The target was the cadherin domain of human Protocadherin-1.

Target sequence: ERPSYEAELSENSPIGHSVIQVKANDSDQGANAEIEYTFHQAPEVVRRLLRLDRNTGLITVQGPVDREDLSTLRFSVLAKDRGTNPKSARAQVVVTVKDMNDNAPTI

Starting binder sequence: GTITAEPPPKLDPRMEKIVKRFNKLIKKYKKKDKKLANKIRQILVDMSNNYYEAKYKKKESKILELKIMKFGERNLKIFEKQ

Backbone model:
């Protein structure tokens, strides 16, 4: 069973906006080992719109978010431990694209 | 091993303003000079990632955060004059 996490992203979210932070929890207890985060089974649209930092696990917006036909972004994150005890873990992420910014015409 | 999720760290208000100014420039040049707009976008993406790495990975992150924000402001001055 893989954990699944949800996040929300507004239509028109600015480039550089932070969406969600993933973190692997079980392998690095002060060793110099590092966790590498990568997309797993991420569609092209996800890879185009979102960036996953391989070192921090932070997911940020890197392309224009348009809700026209896109209401969800689904992908997995793989975390690999590069230490003396290599392990891997996977999680699903579901990002819902909201159009609520269009309901606030500026007040 | 497991993966958990948490909210991203809060942006410093100065960094938040810098990000907004970069996005305004990207919008400004989107139709006028697509190549320049894309260059500005790339700078913003790289700068934002470096900022978050400083917050998560460096013990002296405040110094690095300030340097990154100053870098952003220098680039903004250059591009805003065009």
């Amino acid at each position: 069973e893989r954990p699944s996490y949800e996040a929300e992203l507004s239509e028109n979210s600015p480039i550089g906006h932070s969406v969600i932070q993933v973190k692997a929890n079980d392998s690095d207890q002060g060793a110099n080992a590092e966790i590498e985060y990568t997309f797993h089974q991420a569609p092209e649209v996800v890879r185009r719109l979102l960036r996953l930092d391989r070192n921090t696990g932070l997911i940020t917006v890197q392309g224009p978010v348009d809700r026209e036909d896109l209401s969800t972004l689904r992908f997995s994150v793989l975390a690999k431990d590069r230490g003396t005890n290599p392990k891997s873990a996977r999680a699903q992420v579901v990002v819902t694209v909201k159009d609520m910014n269009d309901n606030a015409p500026t007040i | 091993g497991t993966i958990t999720a948490e909210p991203p760290p809060k942006l410093d208000p100065r960094m938040e303003k810098i990000v907004k100014r970069f996005n305004k420039l990207i919008k400004k040049y989107k139709k006028k000079d697509k190549k320049l707009a894309n260059k500005i976008r790339q700078i913003l993406v790289d700068m934002s990632n470096n900022y978050y790495e400083a917050k998560y990975k460096k013990k002296e992150s405040k110094i690095l955060e300030l340097k990154i924000m100053k870098f952003g402001e220098r680039n903004l001055k250059i591009f805003e004059k065009q």

All structures and binding effects described here were computed, and none was measured.

The variant I3T/Y52F was predicted to bind far worse than the starting binder, which served as the baseline until a variant beat it. The binder's strand residue I3 had rested against target V22, A79, A89, R90 and A91, while its helical Y52 hydrogen-bonded to target S18. Threonine offers less nonpolar surface and phenylalanine lacks the hydroxyl, so either loss could have mattered. The variant could not be placed reliably on the target.

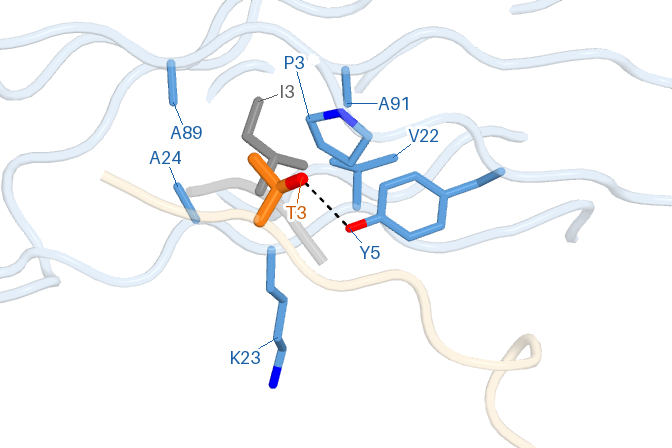
I3T near target Y5, V22, A89 and A91, with the old side chain gray, the new one orange and target residues blue. The close-ups each come from a single predicted structure, whose polar contacts are dashed; the text counts only contacts that most of the models share.

T4Y/N23E underperformed the baseline in silico by a wide margin, leaving its position uncertain. Binder T4 had paired backbones with target K23, and binder N23, in the first helix, had hydrogen-bonded to the backbone of target I15. Glutamate cannot donate a hydrogen bond as asparagine does, which may have contributed.

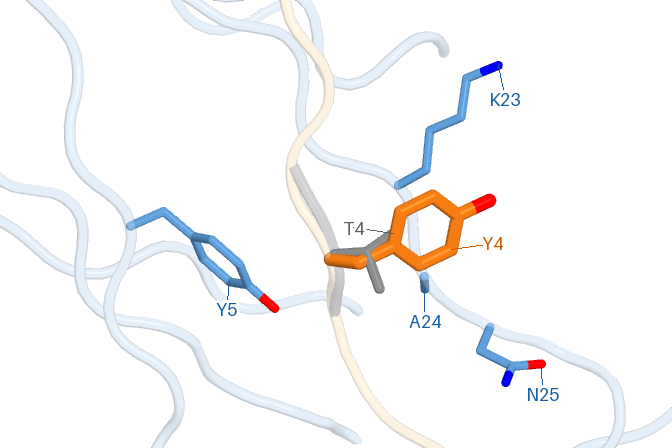
T4Y beside target K23, A24 and N25.

With N23Q/Y52R, predicted binding was much worse, and no dependable arrangement emerged. Glutamine kept the amide but lengthened its reach, perhaps overshooting target I15. Arginine replaced a ring that had lain against target L58 and T60.

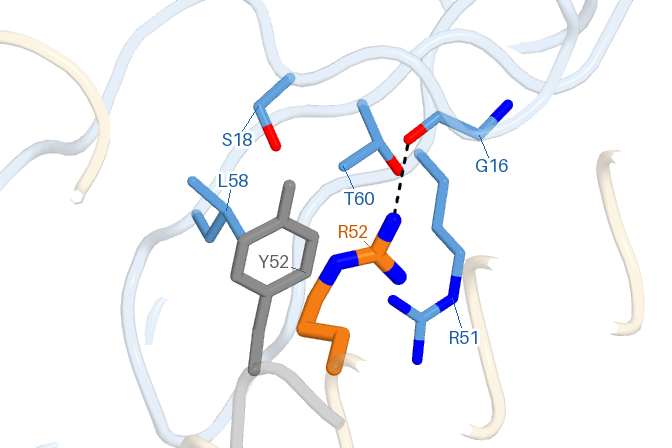
Y52R among target S18, R51, L58 and T60.

R41L/K57F also fell far below the baseline in silico, with no clear binding mode. In the binder's second helix, R41 had touched target I15 and hydrogen-bonded to the backbone of target Q62, a bond leucine's side chain cannot make. Binder K57 had only grazed target N55 and T56.

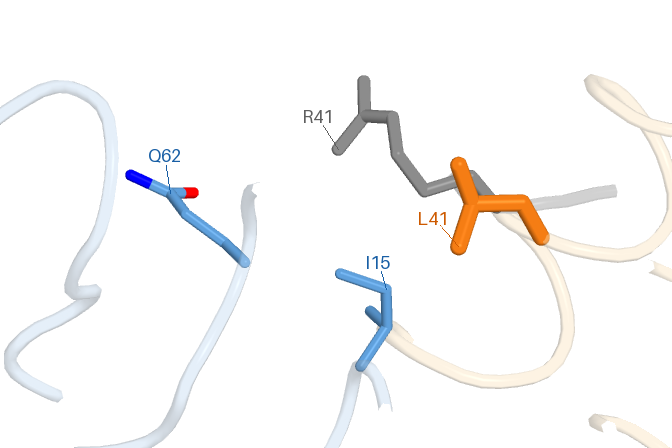
R41L near target I15 and Q62.

T2H/V45Q was predicted to bind much worse. Binder T2 had paired backbones with target N25, and binder V45 had leaned on target Q62. Both substitutions replaced compact, branched side chains with larger polar ones, but the modelled complex was too uncertain to show which mattered.

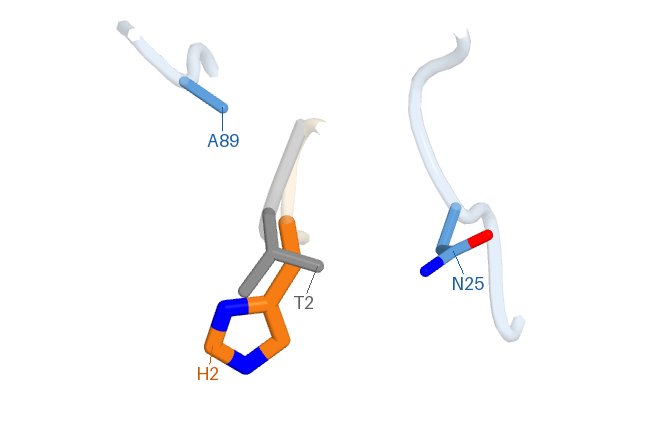
T2H beside target N25 and A89.

I3S/N23M/E53K underperformed heavily in silico and found no settled placement. Serine removed most of the nonpolar bulk at binder position 3, and methionine removed the amide at 23. Lysine should have relieved the repulsion between binder E53 and target D53, but any benefit was hidden.

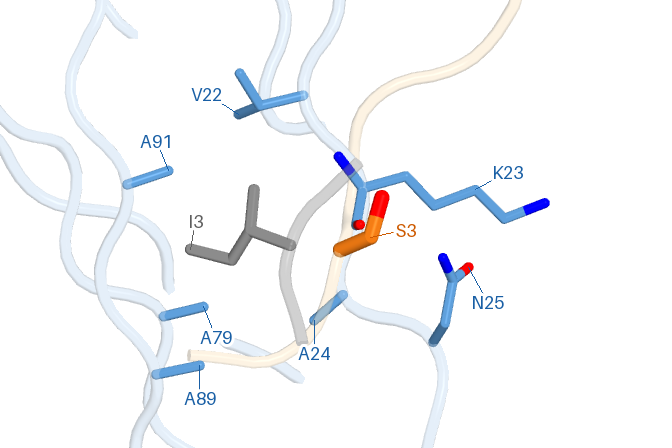
I3S, laid onto the earlier design's pose, near target V22, A79, A89 and A91.

E6D/Y52E/E53K was predicted to bind worse, again without a trustworthy structure. Binder E6 had paired backbones with target Q21 and lain against it, and aspartate shortened that side chain. Glutamate at 52 put a charge where a ring had covered target L58, possibly offsetting any help from K53.

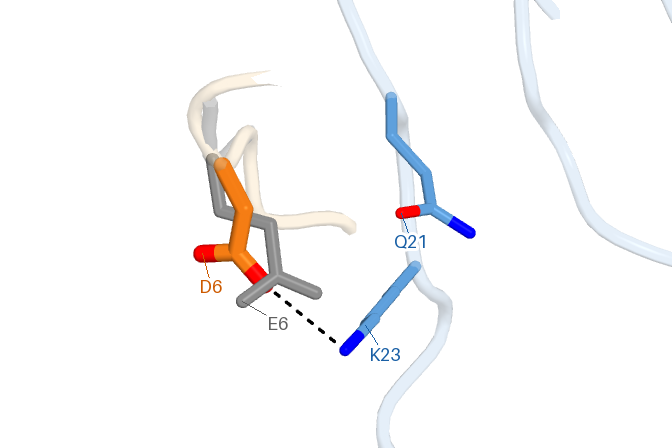
E6D beside target Q21 and K23.

E6K/L44F/Y52W underperformed greatly in silico, and its placement stayed unresolved. It reversed the binder's charge beside target Q21, enlarged the leucine touching target I15, and exchanged tyrosine for a bigger ring without a hydroxyl. Crowding was one possible cause.

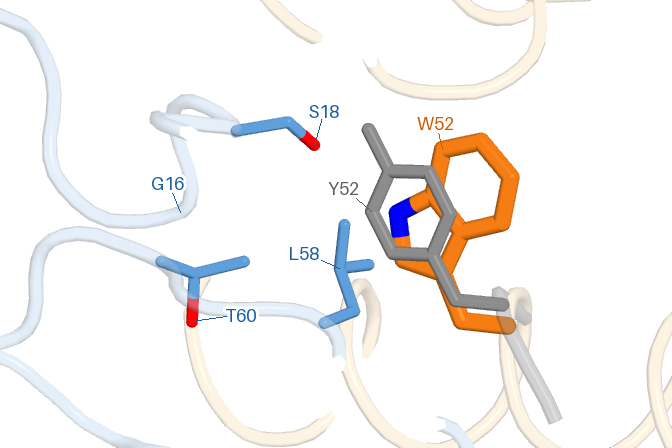
Y52W among target G16, S18, L58 and T60.

S48A/E53R outperformed the baseline in silico and replaced it. Binder E53 had faced the like charge of target D53, whereas arginine formed a salt bridge with it, although it lost a hydrogen bond to target N55 and sat near the positive target R51. Binder A48 settled against target G16, which serine had hardly reached. Charge pairing and closer packing were both plausible sources of the gain.

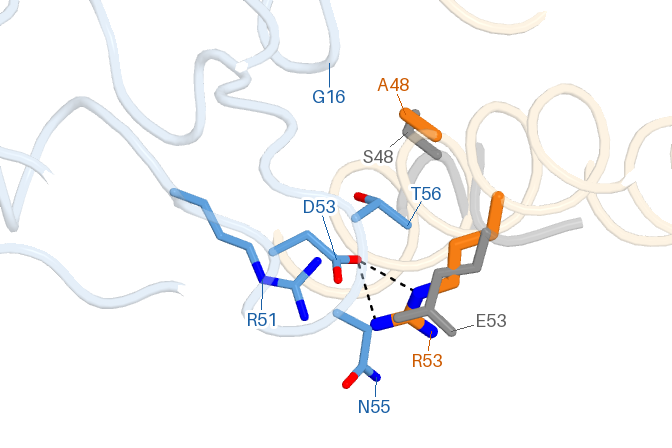
E53R and S48A with target G16, R51, D53 and N55.

A5L was predicted to bind better and became the baseline. In the binder's strand, alanine had touched target Y5 and I20, and leucine extended to target V22 and V93 as well. Binder Y52 gained a hydrogen bond to the backbone of target S18, while binder I3 lost touch with target V22 and A24. Fuller coverage of this nonpolar patch probably outweighed that loss.

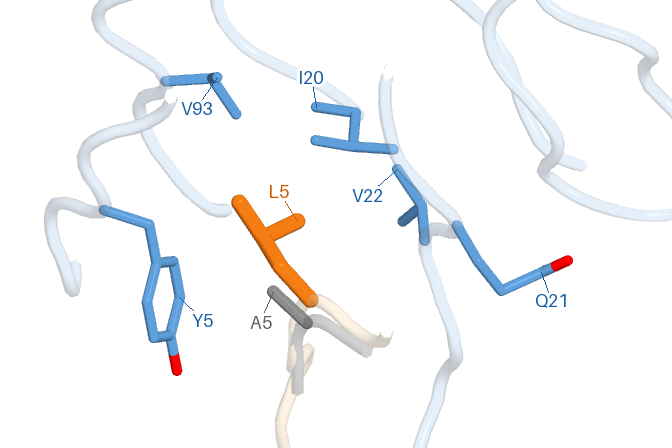
A5L among target Y5, I20, V22 and V93.

For L44P/N49Q/Y52K, predicted binding was far worse, with no credible placement. Proline at 44, facing target I15, may have distorted the binder's second helix. Glutamine lengthened a side chain that had hydrogen-bonded to target T60, and lysine removed the tyrosine bonded to the backbone of target G16 and S18.

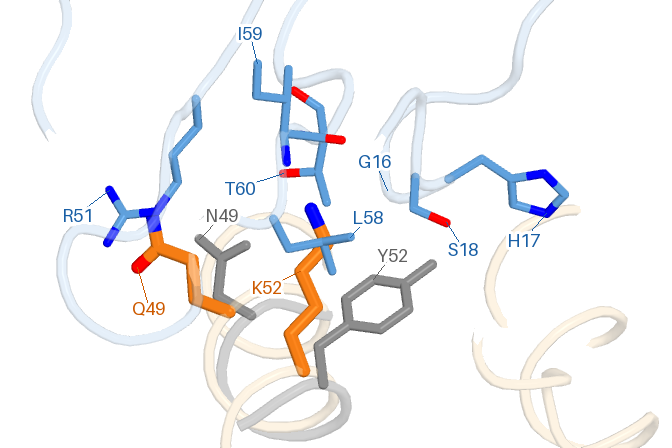
Y52K and N49Q, laid onto the earlier design's pose, near target S18, R51, L58 and T60.

I3T/R53Y underperformed in silico. Binder T3 kept the backbone hydrogen bond to target Y5 and added another bond to that residue, but lost isoleucine's contacts with target V77, A79, A89 and R90. Binder Y53 lay against target N55 and T56, giving up the salt bridge to target D53. The new contacts apparently did not repay these losses.

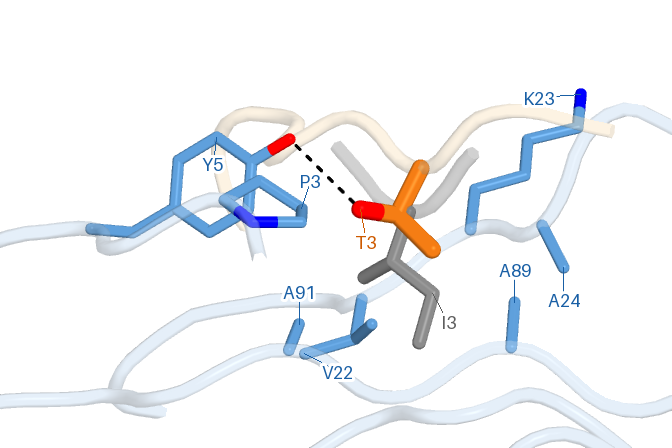
I3T with target Y5, A24, A89 and A91.

P7G/L44M was predicted to bind far worse and could not be positioned with confidence. Binder P7, just past the strand, had only brushed target Q21, and L44 had rested on target I15. Both replacements were more flexible and may have loosened the interface, although the contacts did not establish this.

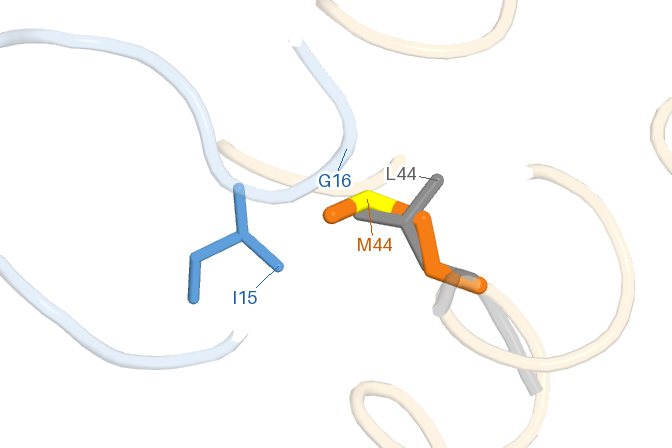
L44M, laid onto the earlier design's pose, beside target I15 and G16.

G1S/L5A outperformed the baseline in silico and was carried forward. Binder S1 made only glancing contacts, adding target D26 and K87 to those of glycine. Returning to A5 gave up target V22 and V93, while binder I3 regained target V22 and A24, suggesting that positions 3 and 5 shared space. Because leucine alone had helped earlier, this did not show that alanine was superior, and the contacts left the gain largely unexplained.

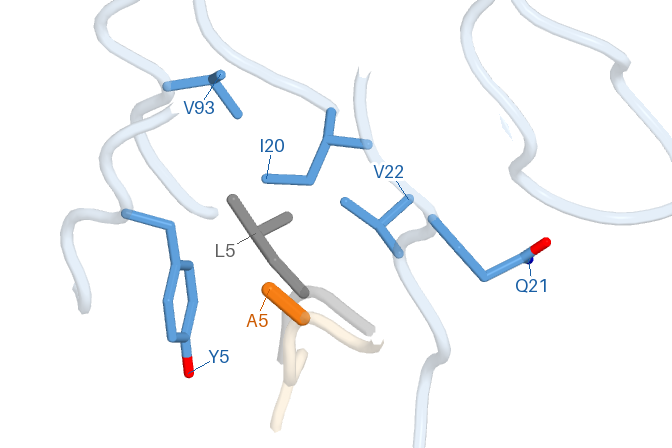
L5A among target Y5, I20, V22 and V93.

N23R/R41D underperformed severely in silico, yielding no reliable complex. Both binder residues had flanked target I15 and hydrogen-bonded to the target's backbone. Arginine at 23 may have been too long, and aspartate at 41 could not donate a bond to target Q62.

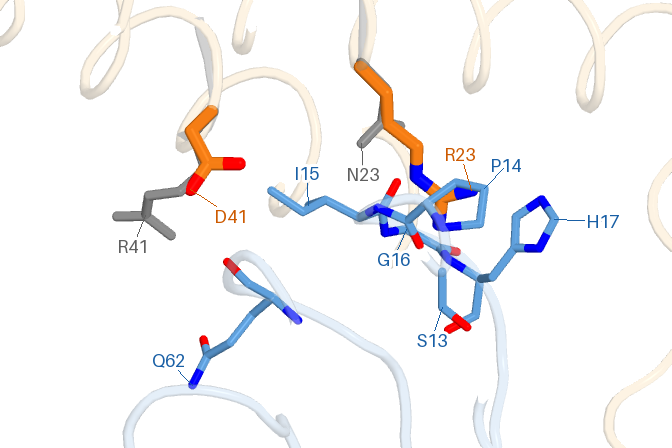
N23R and R41D, laid onto the earlier design's pose, near target P14, I15 and Q62.

A5M/L11D was predicted to bind much worse. Binder M5 reached target V22 and V93, as leucine had, and binder I3 again lost V22. In the binder's loop, D11 lost leucine's faint contact with target H17. Binder E16 also lost its hydrogen bond to H17, and binder A48 left target G16, although binder E6 gained a salt bridge to target K23. Since M5 resembled the helpful L5 in its contacts, a disturbed loop was a plausible but unproven cause.

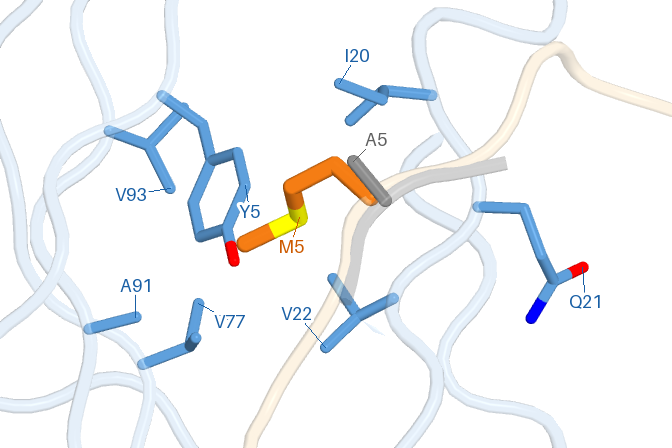
A5M among target Y5, I20, V22 and V93.

Y29F/M69A/Q82H outperformed the baseline in silico and was kept. These positions lay in the binder's first helix, third helix and tail, and none touched the target consistently before or after. The contacts did not explain the gain, which may have come through the binder's own fold.

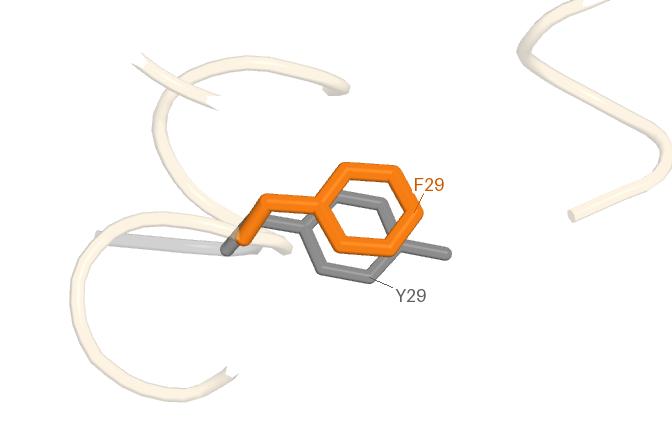
Y29F, with no target residue close enough to be drawn.

That variant was the best overall, carrying G1S/Y29F/S48A/E53R/M69A/Q82H relative to the start. It was predicted to bind far better than the starting binder, with a confidently modelled interface.

Final binder sequence: STITAEPPPKLDPRMEKIVKRFNKLIKKFKKKDKKLANKIRQILVDMANNYYRAKYKKKESKILELKIAKFGERNLKIFEKH

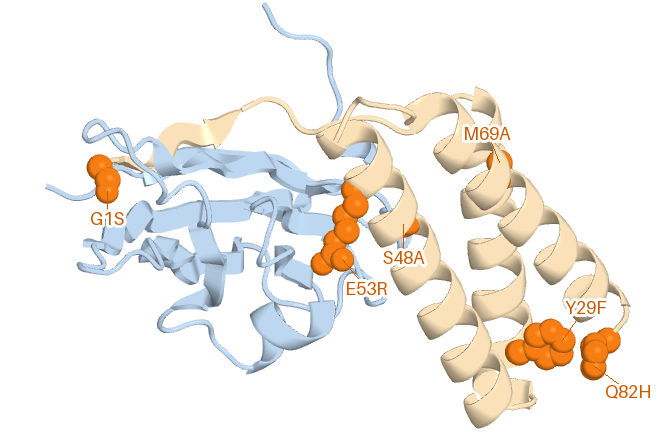
The whole final complex, with the target pale blue, the binder pale orange and side chains that differ from the start as orange spheres.

The predictions favored a binder strand whose T2, T4 and E6 paired backbones with target N25, K23 and Q21. Position 3 appeared to need a substantial nonpolar side chain such as isoleucine against target V22, A79, A89 and A91. Position 5 accepted alanine or leucine against target Y5 and I20.

On the binder's helices, the predictions favored N23 and R41 bonding to the target's backbone at I15 and Q62, with L44 on target I15 and a small A48 on target G16. They also favored Y52, with its hydroxyl toward target G16 and S18 and its ring on target L58 and T60, and arginine at 53 opposite target D53.

The changes to avoid, by these predictions, were small polar residues at binder position 3 and replacements of N23, R41, L44 or Y52. Every variant containing one underperformed in silico, but each carried other substitutions too, so these preferences remained inferences.